Interviewer: This site on a PAS domain-containing protein from Methylocystis sets exposed hydrophobic side chains beside a cluster of arginines and a lysine. How does a binder cover the greasy surface while accommodating so much positive charge?

The target sequence is: MRNKVSRELFAYWDALRGARAAPERACFNPGAISAILADTFLIEVDAEGLFPLRVVGTRVNAIRGAELKGTSFLDLWRQEDRQSVHAALVAVVDGVAPLVGGARMRAPGDAQVDLEFLLLPMRHFGKTHSRVLGAISPARAVEWMAAGGASPLEFLSMRIVDAAQAVPLQPPAQSSRRPRLVISNPEKS

The starting minibinder is: MSSGSSSALEAFKARARAELAAYMRQFRQMLADLKADFDRKMAAARRSSRRVREDIIRDYERRHDDILDQYFVEHEPYSQLINL

Designer: It lays its second helix along the site, with support from the first. All structures and outcomes here are computed, reflecting predicted interface quality without experimental support.

Interviewer: The starting design is our incumbent. Characterise the effect of L31V, D65P, D69F and N83E together.

Designer: Unfavourable: predicted binding suffers greatly. In the incumbent, binder Asp65 forms salt bridges with target Arg25 and Arg131, binder Asp69 pairs with target Lys69, and Asn83 touches target Ala35; Leu31 has no lasting contact. The variant cannot be placed reliably. Lost charges and a helix-breaking proline are plausible causes, but no swap is isolated.

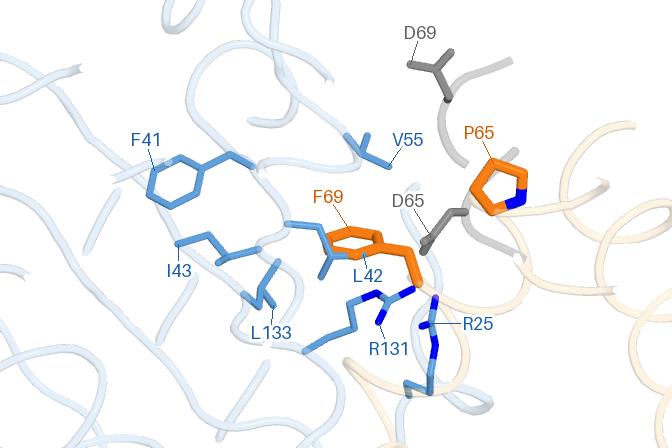
D65P and D69F laid onto the incumbent's pose, with old side chains gray, new ones orange and target residues, including Arg25, Val55 and Arg131, blue. Each close-up shows one of several predicted models, with close polar atoms joined by dashes; only those that persist from model to model count as bonds in the text.

Interviewer: Verdict on D65N alone?

Designer: Strongly detrimental in the prediction. The bridges to target Arg25 and Arg131 give way to an uncertain binding mode. Asparagine is about the size of aspartate but neutral, which suggests that the charge matters here.

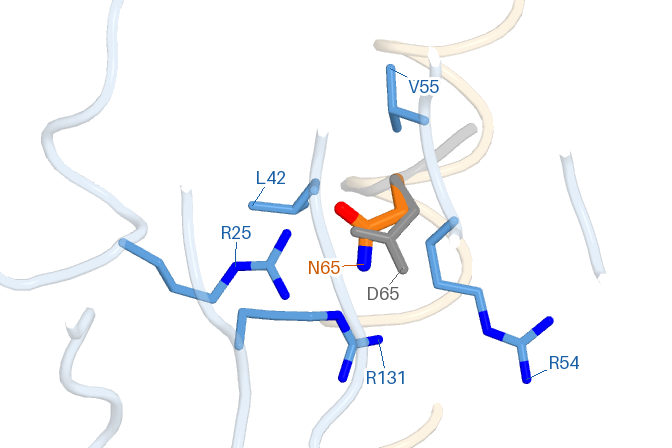
D65N laid onto the incumbent's pose, near target Arg25, Arg54 and Arg131.

Interviewer: Any binding penalty from L31W?

Designer: Yes, a penalty is predicted. Binder Leu31, on the first helix, has no consistent target partner, and with tryptophan the docking becomes uncertain. The bulky ring may disturb local packing, though the contacts don't establish that.

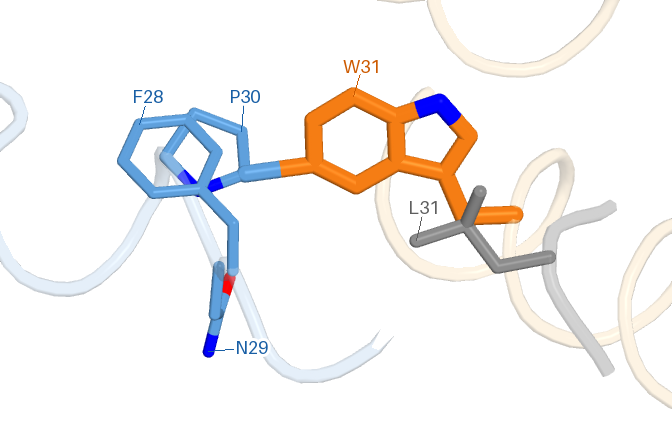
L31W beside target Phe28, Asn29 and Pro30.

Interviewer: If the incumbent acquires F38L, E61L, L68Y and Q80S, which way does binding move?

Designer: Far downward, most likely, with no dependable pose modelled. Beforehand, binder Phe38 meets target Phe125, Glu61 engages target His124 and Ser130, Leu68 rests against target Phe28 and Pro30, and Gln80 grazes target Thr58. Packing and hydrogen bonding change together, so blame can't be assigned.

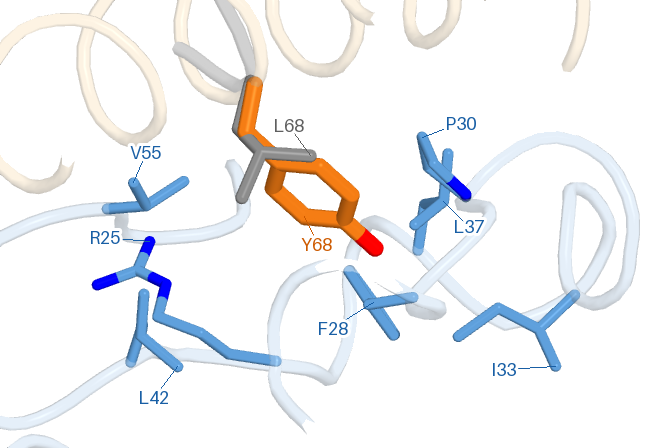
L68Y laid onto the incumbent's pose, among target Phe28, Pro30 and Val55.

Interviewer: How would you characterise F72D?

Designer: Very unfavourable for predicted binding. Binder Phe72, on the second helix, covers target Leu37, Val55, Val56 and Gly57, whereas the aspartate variant finds no convincing placement. Burying a carboxylate against that nonpolar patch probably costs too much.

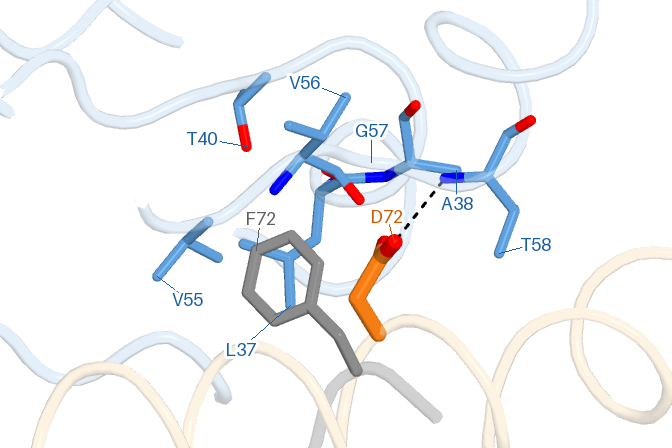
F72D facing target Leu37, Val55, Val56 and Gly57.

Interviewer: And the verdict on F72V?

Designer: Strongly beneficial, by prediction, and this becomes the incumbent. Valine keeps contact with target Leu37 and Val55. Binder Glu76 slips from target Thr58, but binder Glu61, Arg62 and Asp66 gain salt bridges to target Arg131, Glu44 and Lys69, respectively. A smaller hydrophobic group may let the helix settle so that those charges meet.

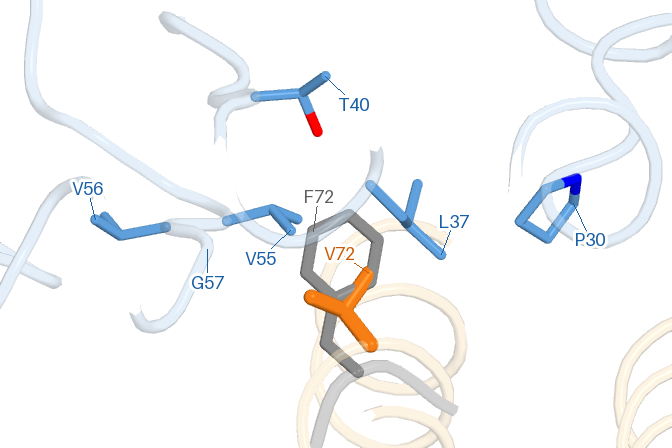
F72V facing target Leu37, Val55 and Val56.

Interviewer: Does E76D carry any penalty?

Designer: Yes, modelled binding weakens. Binder Glu76 only brushes the target, while aspartate touches target Ala38 and hydrogen-bonds to the Thr58 backbone. However, the pose shifts, taking binder Phe27 off target Pro30, and binder Phe38 and Ile57 off target Phe125. That lost packing seems to outweigh the new contacts.

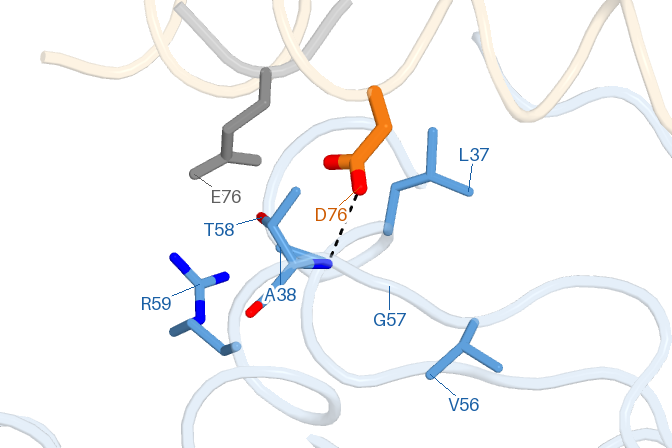
E76D near target Ala38, Thr58 and Arg59.

Interviewer: Suppose the incumbent takes L31K. Where does binding go?

Designer: Probably nowhere; the prediction stays about flat, and the swap isn't kept. Unlike leucine, lysine reaches the backbone of target Ala26, but binder His64 loses its hydrogen bond to target Arg25. The changes may cancel.

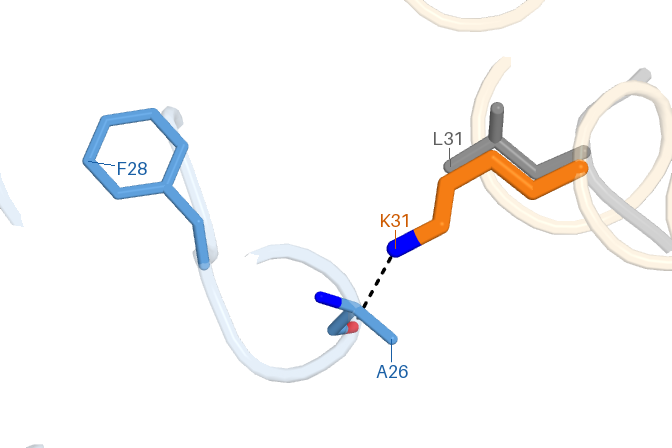
L31K beside target Ala26 and Phe28.

Interviewer: Characterise the effect of D69R.

Designer: Unfavourable: computed binding suffers badly. Binder Asp69 pairs with target Lys69, and arginine puts a positive charge there instead. It hydrogen-bonds to the backbone of target Arg54, but the salt bridges from binder Arg62 and Asp66 also vanish. Repulsion plausibly unsettles the surrounding network.

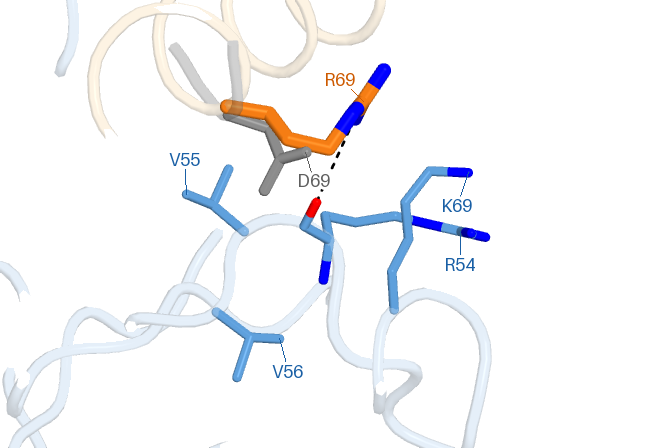
D69R near target Arg54, Val55 and Lys69.

Interviewer: Your verdict on E61D, H64E, D69S and H75D together?

Designer: Predicted to be highly detrimental. In the incumbent, binder Glu61 bridges to target Arg131, His64 hydrogen-bonds to target Arg25, Asp69 pairs with target Lys69, and His75 bonds to the backbone of target Ser34. With all these altered, no trustworthy pose emerges, and the individual effects can't be separated.

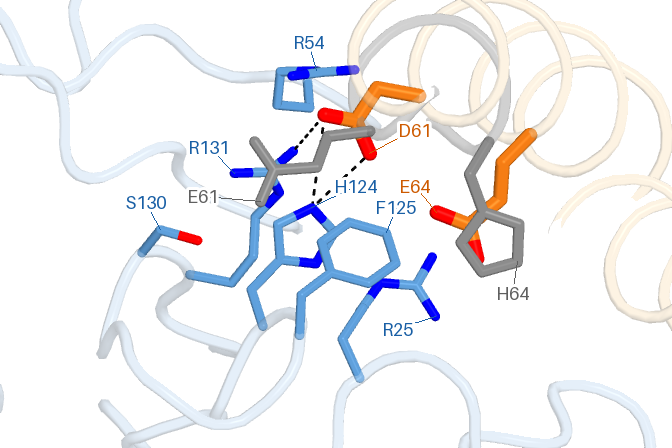
E61D and H64E near target Arg25, His124, Ser130 and Arg131.

Interviewer: Is there a cost to F38G?

Designer: Yes, predicted binding drops. Binder Phe38 leans from the first helix onto target Phe125, and glycine has no side chain to replace that contact. Binder Asp66 also loses its bridge to target Lys69. Lost aromatic packing and a more flexible helix could both contribute.

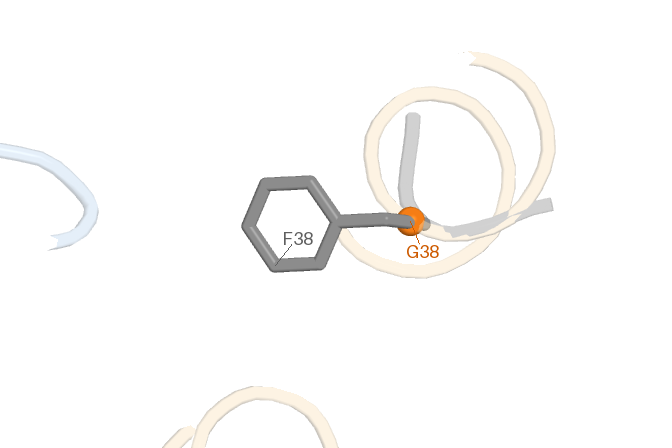
F38G, with the old binder laid onto the new pose and no target residue close enough to draw.

Interviewer: With E61Q, which direction would binding move?

Designer: Downward, the prediction suggests. Binder Glu61 hydrogen-bonds to target His124 and Ser130 and pairs with Arg131. Glutamine merely rests against that histidine. Since their reach is similar, the carboxylate appears to be what secures these polar contacts.

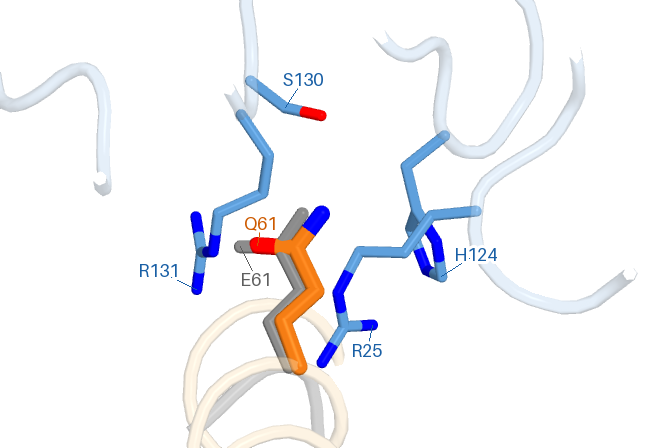
E61Q beside target His124, Ser130 and Arg131.

Interviewer: What is the effect of F27E?

Designer: Very unfavourable for modelled binding. Binder Phe27 lies against target Pro30, while glutamate finds no stable partner. The pose shifts, and binder Phe38, Ile57 and Tyr60 lose their packing around target His124 and Phe125. The ring against proline may help orient the whole binder.

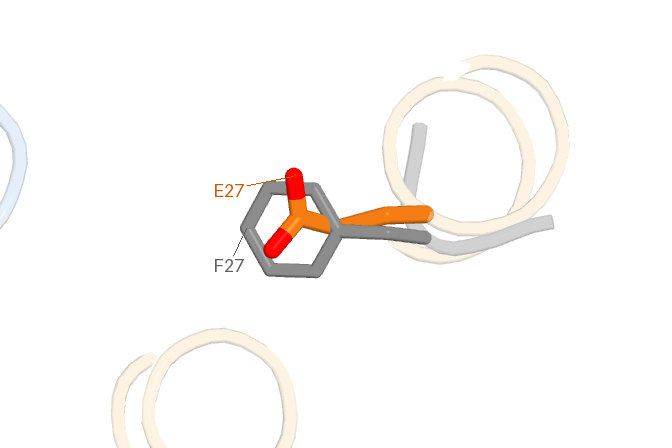
F27E, with the old binder laid onto the new pose and no target residue within drawing range.

Interviewer: Verdict on D65Y?

Designer: Severely detrimental, as computed. In this incumbent, binder Asp65 bridges to target Arg25, Arg54 and Arg131; with tyrosine the placement is unresolved. As with asparagine, losing the charge is the likely cause, perhaps compounded by bulk.

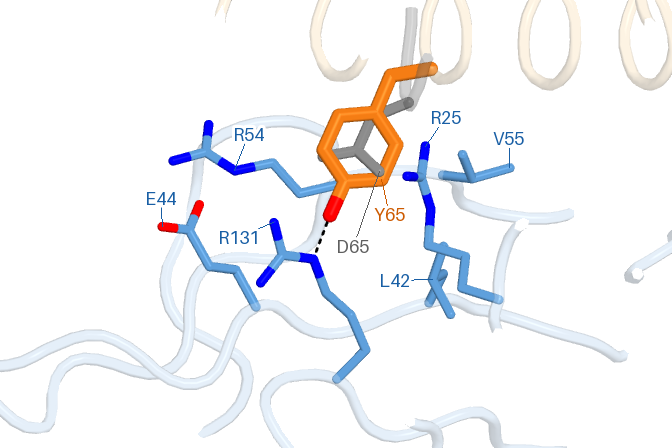
D65Y among target Arg25, Arg54 and Arg131.

Interviewer: Any penalty from M24I?

Designer: Yes, one is expected. Binder Met24 skims target Asn29, Pro30 and Gly31, and isoleucine sits more firmly on that glycine. Binder Tyr71 gains contacts too, but the salt bridges from binder Glu61, Arg62 and Asp66 disappear. The local gain apparently costs more elsewhere.

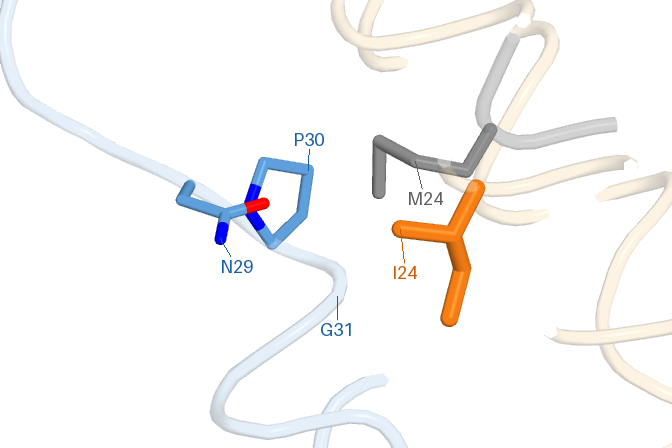
M24I beside target Asn29, Pro30 and Gly31.

Interviewer: Imagine adding D65E, Y71M, V72E and S79D. Which way does binding go?

Designer: Steeply downward in the prediction, with no reliable docking. The swaps alter binder Asp65 at the arginine cluster, Tyr71 against target Pro30 and Leu37, Val72 against target Leu37 and Val55, and Ser79 at the backbone of target Ser34. An acid at binder position 72 recalls F72D, but any of them could contribute.

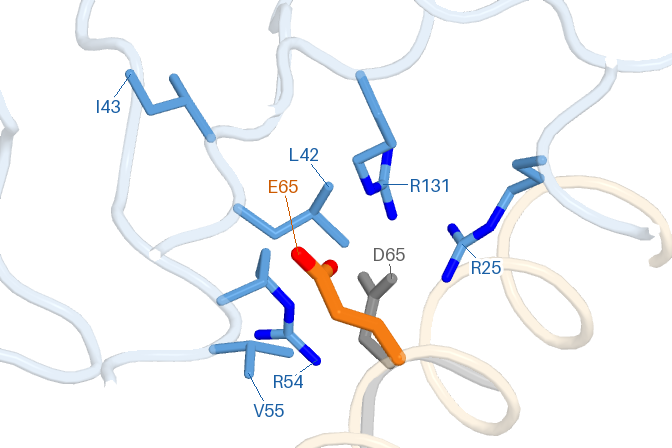
D65E laid onto the incumbent's pose, near target Arg25, Arg54 and Arg131.

Interviewer: Characterise I57K, H64E, H75N and E76D together.

Designer: Favourable: predicted binding improves, making this the incumbent. Binder Lys57 gives up isoleucine's contact with target Phe125. Glu64 stays against target Arg25 but hydrogen-bonds to target His124 instead. Asn75 keeps histidine's contacts and adds a hydrogen bond to target Ser34, while Asp76 now bonds to target Thr58.

Better polar matching may explain the gain, but no single swap earns the credit. E76D alone lowers predicted binding, and H64E appears in a rejected set, so context seems to matter.

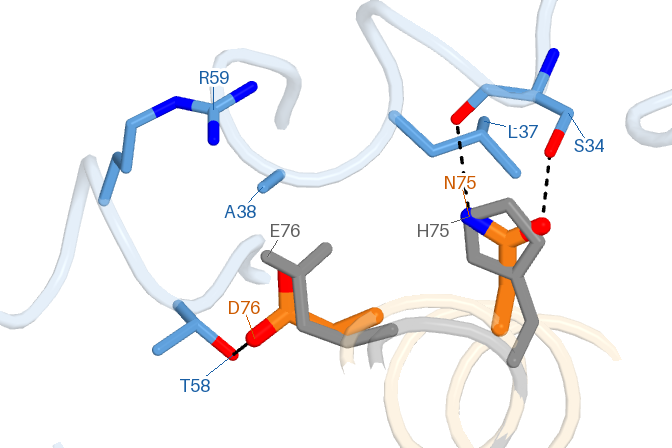
H75N and E76D near target Ser34, Leu37 and Thr58.

Interviewer: What's the verdict on D69T?

Designer: Detrimental, by prediction. Binder Asp69 touches target Val55, hydrogen-bonds to the backbone of target Val56 and pairs with target Lys69. Threonine hydrogen-bonds to that lysine and the backbone of target Arg54, but neutral contacts seem not to replace the salt bridge.

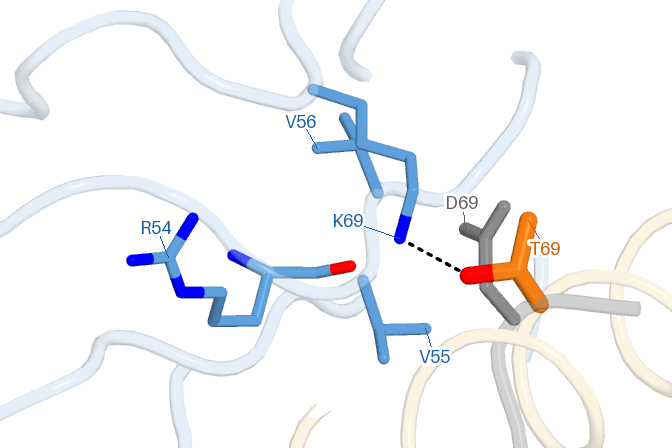
D69T near target Arg54, Val55, Val56 and Lys69.

Interviewer: Which design comes out best overall?

Designer: The one carrying F72V plus I57K, H64E, H75N and E76D. Its predicted binding is far better than the start's, and its interface is modelled with confidence.

Its sequence is: MSSGSSSALEAFKARARAELAAYMRQFRQMLADLKADFDRKMAAARRSSRRVREDIKRDYERREDDILDQYVVENDPYSQLINL

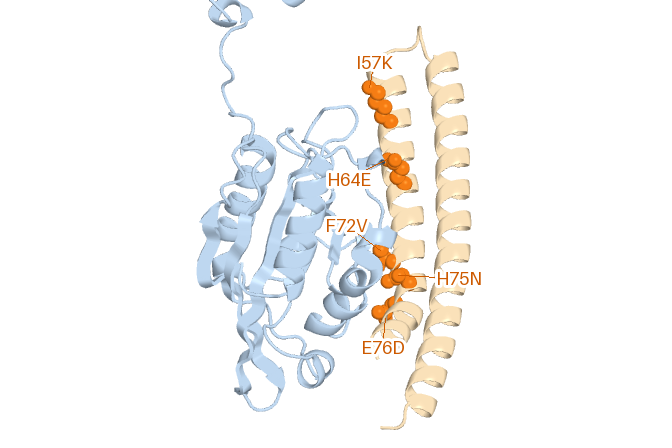
The whole final complex, with the target pale blue, the binder pale orange and side chains that differ from the start as orange spheres.

Interviewer: So what does this target want from a binder?

Designer: The predictions favour a helix that presents acids to the target's basic residues: binder Asp65 to target Arg25 and Arg131, Glu61 to target His124, Ser130 and Arg131, and Asp69 to target Lys69. Binder Arg62 and Asp66 extend that network.

Alongside it, they favour hydrophobic groups of suitable size. Valine suits binder position 72 better than phenylalanine against target Leu37 and Val55, with binder Leu68 and Tyr71 covering the neighbouring surface. Aromatic rings at binder positions 27 and 38 meet target Pro30 and Phe125. Short polar side chains at binder positions 75 and 76 fit target Ser34 and Thr58, though their support comes only from a combined change.

The predictions argue against neutralising or reversing the key acids, putting carboxylates at binder positions 27 or 72, stripping the side chain from 38, or placing tryptophan at 31. They favour judging each swap across the whole interface, because a new local contact can come with larger losses elsewhere.